# Shaping an antibody Fv against a Prevotella amnii protein

The target is an AAA domain-containing protein from Prevotella amnii: MLLTYQNIDGLTRTGVYISAILAGTLVAERLQTEQTLGLDVTANPKGMAVLHYDTEQSEAQLQENLGKTLRRAGVESVPQFYHSLYLASLSRKDRLKIIRESMALFHHRHGGIHLVVIDGIADLIL

The starting Fv, numbered sequentially along each chain: VH: EVQLQESGPSLVKPSQTLSLTCSVTGVSVIITEQNWIRKFPGNKFEYMGYIRSAVNKVYNPSLKSRISFTRDTSKNQFYLKLNSVTTEDTATYYCAIDFPAIWGAGTTVTVSS VL: DVVMTQSPVSLPVSLGDQASISCRSSQSLLSSNGNNLLHWFLQKPGQSPKLLIYKASNRDSGVPDRFSGSGSGTDFTFKISRVEAEDLGVYFCFQYVTGSGTFGGGTKLEIK

Modelled complex:
Amino acid sequence: MLLTYQNIDGLTRTGVYISAILAGTLVAERLQTEQTLGLDVTANPKGMAVLHYDTEQSEAQLQENLGKTLRRAGVESVPQFYHSLYLASLSRKDRLKIIRESMALFHHRHGGIHLVVIDGIADLIL
Amino acid sequence: EVQLQESGPSLVKPSQTLSLTCSVTGVSVIITEQNWIRKFPGNKFEYMGYIRSAVNKVYNPSLKSRISFTRDTSKNQFYLKLNSVTTEDTATYYCAIDFPAIWGAGTTVTVSS
Amino acid sequence: DVVMTQSPVSLPVSLGDQASISCRSSQSLLSSNGNNLLHWFLQKPGQSPKLLIYKASNRDSGVPDRFSGSGSGTDFTFKISRVEAEDLGVYFCFQYVTGSGTFGGGTKLEIK
């Protein structure tokens, strides 16, 4: 599944829903919809890759947001199949190259891809 | 071909900070997990911890008060700092990537007066 | 902390023998997604460690099929079906189920 959006103001309503979707994909058994803002999120029993690409936020902001996502999922540590890739310092060409290479790598390593989130999609195509 | 190379001092005095650099070629540190491991005299390995992708750093609890990992994605390098070293920190230090699948050659650091 | 207990410490063999190495953990290494988070490495003299087996039973690329791994939960076994001279060195198990990983104490494979 591919999910894309543009976050203009940091902690937006869209960003909170993305965190809820990510939280649901970090666990093997489906979360209660109360934990995921009413969304029915497909769980990840096979531990396939969950990839989160970000073109806008600092590493410190991404770390804080990851903490919130883990708390929502009820897990204490980041699953080995979850990868958050910080792309803000790269050119558009280099961002696309990294996304393609990392998708291939993590597909192979984790037996598939469960979810791809591209945060800041406009920065990739312009 | 992916390659890793450790660099830094071979001799550090007690109470100082040990700083090591891992230079990576053939793959971007952005898409890899970065690890530090050390091997003590007597063939005992200690996993020191990792950086995953962008934001997740995990340290060995026994080192957590003294250790920090950073990286510079523009130089394709990652770094170890270990504060307040003692002679018990004398070891061969390895950088590695992934789980860890690919290791550097190692660099021997002696902590001595 | 997860404690890894590896046995034997030294394993003398003749070429062509089968070799078997045990690794036991103080906690289950089975993840919530059903993976056993344990690796096996070989370090030959003067070389960096090489990954042989990942997730308890999967051979890394280029590793001969005479190497195998098995086990689940807390009890894991590494086997060489027919030892060759190039297999000599020190074998280590490694767990990564908790935030920081832990190595076993090593097993030296050597000629009788």

All structures and outcomes here come from computer predictions, not laboratory measurements.

## VL CDR-L1

Problem: The starting design, our first baseline, has no reliable pose, so the contacts of VL N33 are unknown. What does N33Y do in round 1?

Solution: The design ranks higher and becomes the baseline. Y33 hydrogen-bonds to the backbone of target L26 and rests against V27, A28, G47 and F81. A broad ring with a polar tip probably suits this largely nonpolar patch.

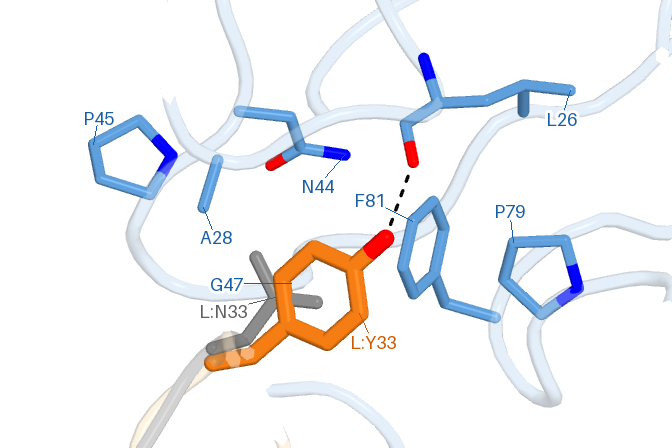
VL N33Y near target L26, A28, G47 and F81, with the old side chain gray, the new one orange and target residues blue. In every panel, a dashed line is a polar contact in that particular model; the text goes by what most predictions agree on, which may be fewer bonds.

## The VH loops

Problem: VH V55, in CDR-H2, lies against target E59, L62 and Q63. How does V55L fare in round 2?

Solution: It is predicted to weaken binding. L55 keeps only Q63, VH S53 leaves target S84, and VH R52 switches a backbone hydrogen bond from target V78 to Y82. The longer side chain may nudge the loop.

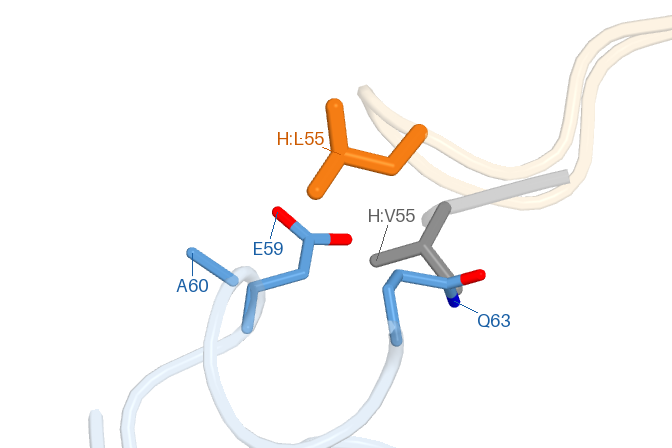
VH V55L near target E59, A60 and Q63, with the old binder overlaid on the new pose.

Problem: VH E33, in CDR-H1, grazes target Q80 and H83. What follows from E33N in round 3?

Solution: The rank is essentially unchanged, and the baseline stays. N33 brushes H83, VH R52 gains contact with target V78, and VL Y96 loses Q80. The negative charge seems to matter little here.

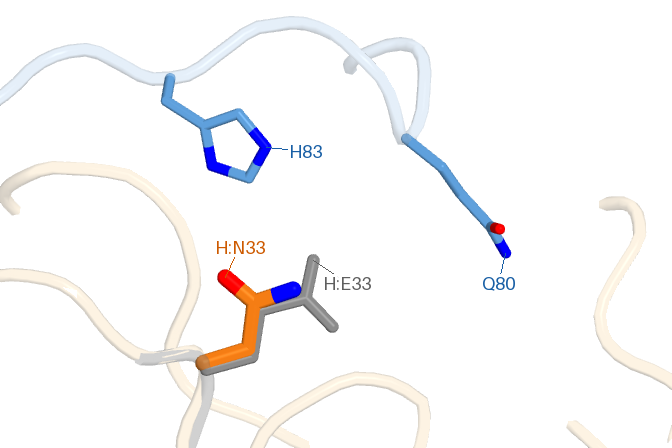
VH E33N beside target Q80 and H83.

Problem: VH I31 meets target L85, I98 and S102, while VH F99, in CDR-H3, lies against R109. What happens when round 4 pairs I31H with F99L?

Solution: The design ranks far lower, with no dependable pose. Histidine brings polarity to a mostly greasy patch, and leucine removes a ring that can lie flat against arginine. Either could be responsible.

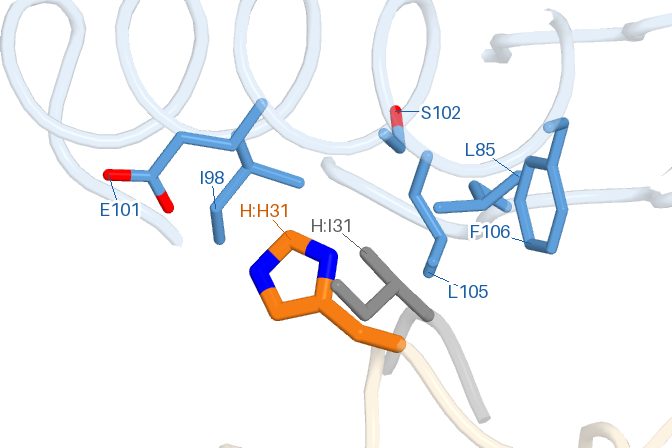
VH I31H with target L85, I98, S102 and F106.

Problem: VH S53 touches target H83 and S84, and VH V55 touches E59, L62 and Q63. How do S53L and V55L fare together in round 5?

Solution: The pair is expected to make a much weaker binder, and no convincing pose emerges. V55L alone cost less, so added bulk at 53 probably contributes.

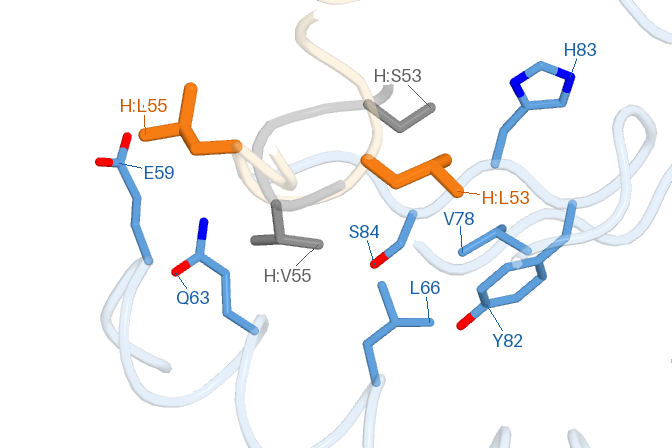
VH S53L and V55L near target Q63, H83 and S84.

Problem: Round 6 makes only S53Y, replacing the VH serine beside target H83 and S84. What results?

Solution: It ranks lower. Y53 reaches target L66 and Y82 as well as H83 and S84, and VH A54 picks up E59. These wider contacts do not explain the loss, though a small residue may sit better against the target strand.

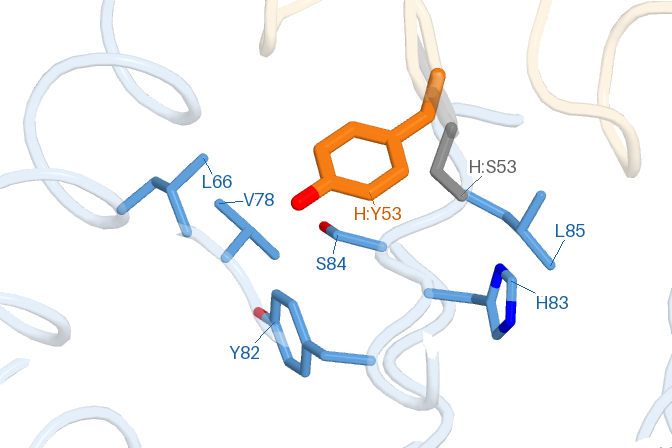
VH S53Y among target L66, Y82, H83 and S84.

Problem: VH R52 hydrogen-bonds to the backbone of target V78 and P79 and leans on Q80 and H83. What does R52M do in round 7?

Solution: The design is predicted to bind far more weakly and cannot be placed with confidence. Methionine is long and flexible, but its side chain cannot donate hydrogen bonds to backbone carbonyls, which likely matters here.

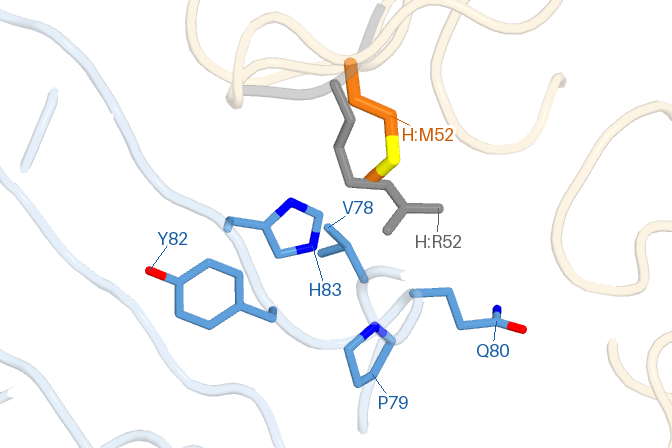
VH R52M near target V78, P79 and Q80.

Problem: Round 8 tries R52Y at the same VH arginine, which bonds to the target's V78 and P79 backbone. How does tyrosine compare?

Solution: It ranks far below the baseline, again without a trustworthy pose. A hydroxyl on a rigid ring probably cannot reproduce arginine's reach and spread of donors.

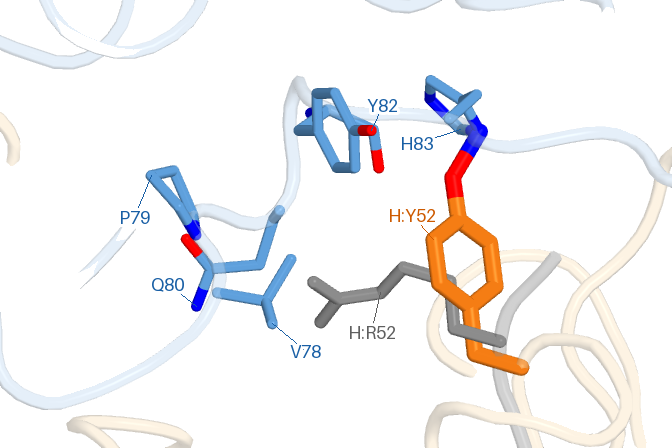
VH R52Y near target V78, P79 and H83.

## VL CDR-L1 and CDR-L2

Problem: Neither VL N35 nor VL D60 has a consistent contact with the target. What do N35H and D60E bring in round 9?

Solution: Together they are predicted to strengthen binding, and both join the baseline. H35 hydrogen-bonds to the backbone of target K46, E60 just reaches R109, and VH I31 trades target L85 for F106. Both new side chains extend farther and may close gaps, but their effects cannot be separated.

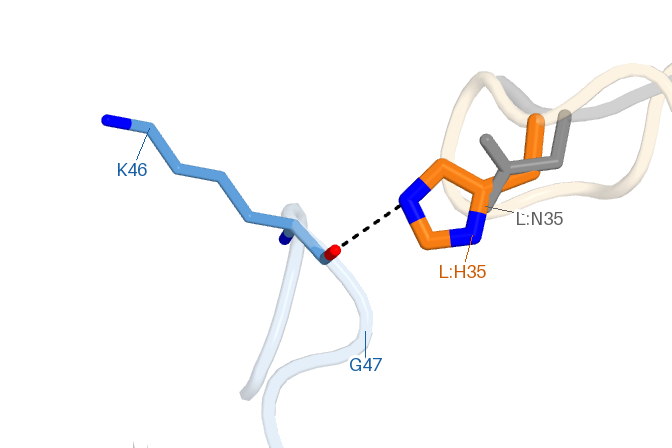
VL N35H beside target K46 and G47.

## VH CDR-H2 and its neighbours

Problem: In the new baseline, VH V55 still contacts target E59, L62 and Q63. What does V55L do here, in round 10?

Solution: It ranks about level and is not kept. L55 touches target A60 and Q63, and VH R52 again swaps its bond from V78 to Y82. The cost of leucine seems to depend on the surrounding design, and neither test shows a benefit.

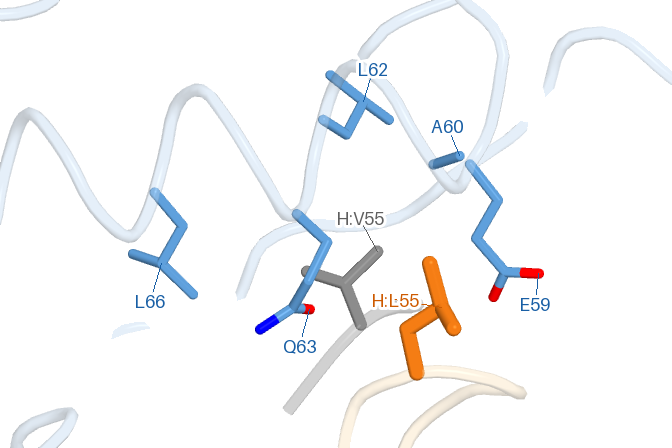
VH V55L near target E59, A60, L62 and Q63.

Problem: VH R52 bonds to the backbone of target V78 and P79 and rests on Q80. How does R52F fare in round 11?

Solution: A much weaker binder is expected, and the pose becomes uncertain. Like methionine and tyrosine, phenylalanine lacks the charged, hydrogen-bonding tip that this target loop appears to need.

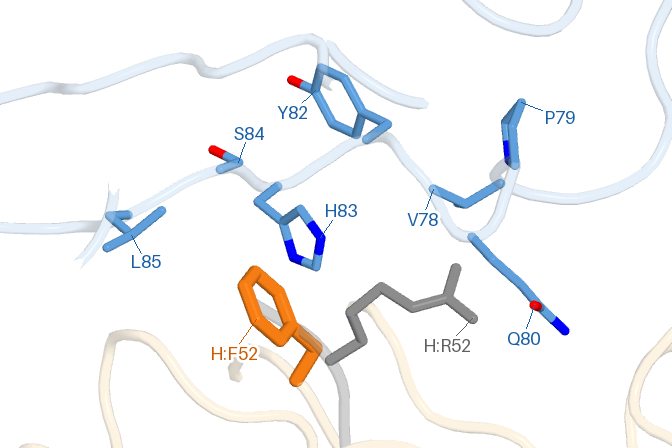
VH R52F near target V78, P79 and Q80, with the variant overlaid on the earlier design's pose.

Problem: VH I30 nestles against target L85 and L90, and VH F99 against R109. What comes of I30A with F99W in round 12?

Solution: The rank falls sharply, and no reliable pose remains. Alanine may leave a hydrophobic gap, or tryptophan may crowd R109. Neither change is tested alone.

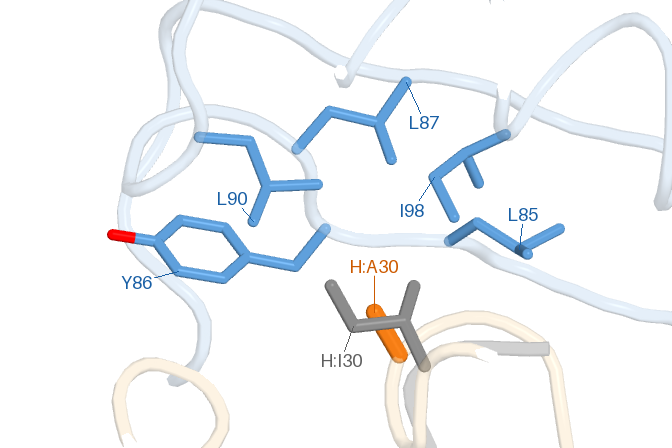
VH I30A near target L85, L87 and L90.

Problem: VH S53 touches target S84, and VH V55 meets E59, L62 and Q63. Where do S53R and V55I leave the design in round 13?

Solution: It ranks far lower. R53 only skims target Y82 through L85, I55 contacts Q63 and L66, and VH I31 loses F106. The added bulk may unseat the loop, though the blame cannot be divided.

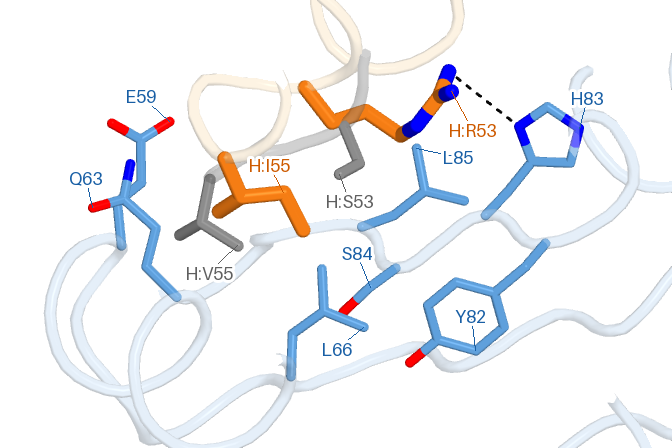
VH S53R and V55I near target Q63, L66, H83 and S84.

Problem: Round 14 makes S53K alone, at the VH serine touching target S84. What is the effect?

Solution: Lysine is predicted to weaken binding. K53 still touches S84, but VH N56 loses target V78 and VH I31 slips from F106 to L85. As with tyrosine, size is a plausible cause.

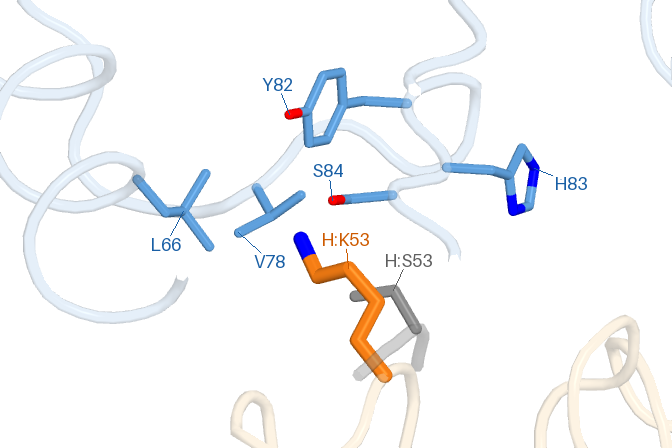
VH S53K near target V78, H83 and S84.

Problem: VH N56 rests against target V78. What does N56D do in round 15?

Solution: The design is predicted to bind more tightly and becomes the baseline. D56 itself hardly touches V78, but VH R52 now lies against it and adds a hydrogen bond to the backbone of target Y82. VH S53 exchanges its packing on target S84 for a hydrogen bond to that backbone, while R52 loses Q80 and VH V55 loses Q63. The gain looks indirect, perhaps because the new negative charge helps position R52.

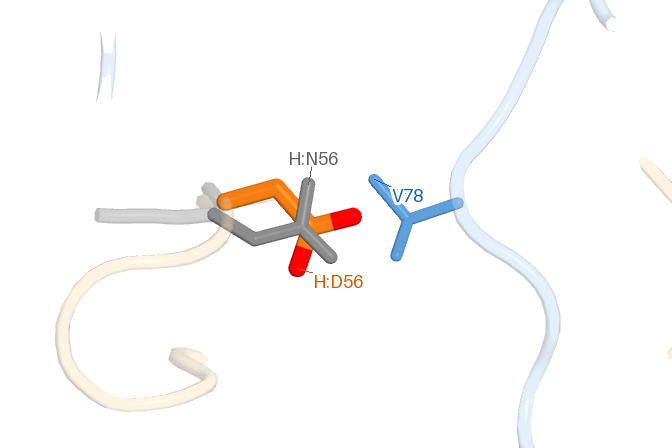
VH N56D beside target V78.

## The whole interface

The best design carries VL N33Y, N35H and D60E, plus VH N56D. It ranks far higher than the start, and its predicted interface is moderately confident.

Its sequence: VH: EVQLQESGPSLVKPSQTLSLTCSVTGVSVIITEQNWIRKFPGNKFEYMGYIRSAVDKVYNPSLKSRISFTRDTSKNQFYLKLNSVTTEDTATYYCAIDFPAIWGAGTTVTVSS VL: DVVMTQSPVSLPVSLGDQASISCRSSQSLLSSYGHNLLHWFLQKPGQSPKLLIYKASNRESGVPDRFSGSGSGTDFTFKISRVEAEDLGVYFCFQYVTGSGTFGGGTKLEIK

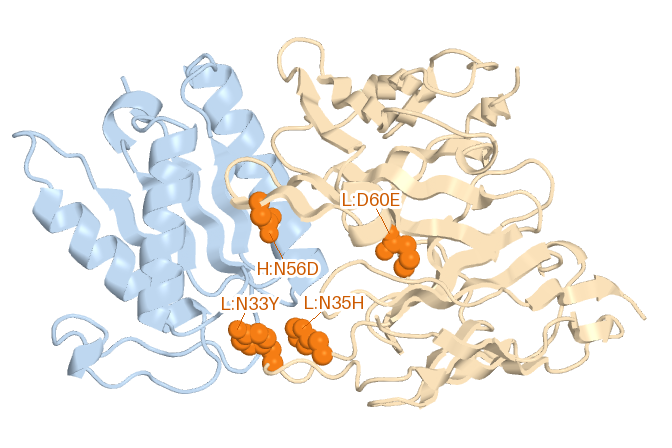
The final complex, with the target pale blue, the binder pale orange and side chains that differ from the start as orange spheres.

The predictions favor a binder that hydrogen-bonds to this target's exposed backbone. VH R52 engages target V78, P79 and Y82, and a small serine at VH 53 engages S84. Tyrosine at VL 33 bonds to target L26 while covering the patch around F81. VL H35 bonds to target K46, and the backbone of VL Y96 to Q80.

Nonpolar side chains supply the packing in the model. VH I30 meets target L85 and L90, and VH I31 meets I98, E101, S102 and F106. The compact VH A54 sits by target E59 and L62, and VH V55 by L66, V78, Y82 and S84. Target R109 is met by salt bridges from VH D98 and VL E60, the ring of VH F99, and a hydrogen bond from VL K55 to its backbone. Aspartate is favored over asparagine at VH 56, apparently for its effect on its neighbours.

The predictions argue against replacing VH R52 with a hydrophobic or aromatic residue or enlarging VH S53, and show no gain from enlarging VH V55. They also suggest caution at VH I30, I31 and F99, although those positions were changed only in pairs.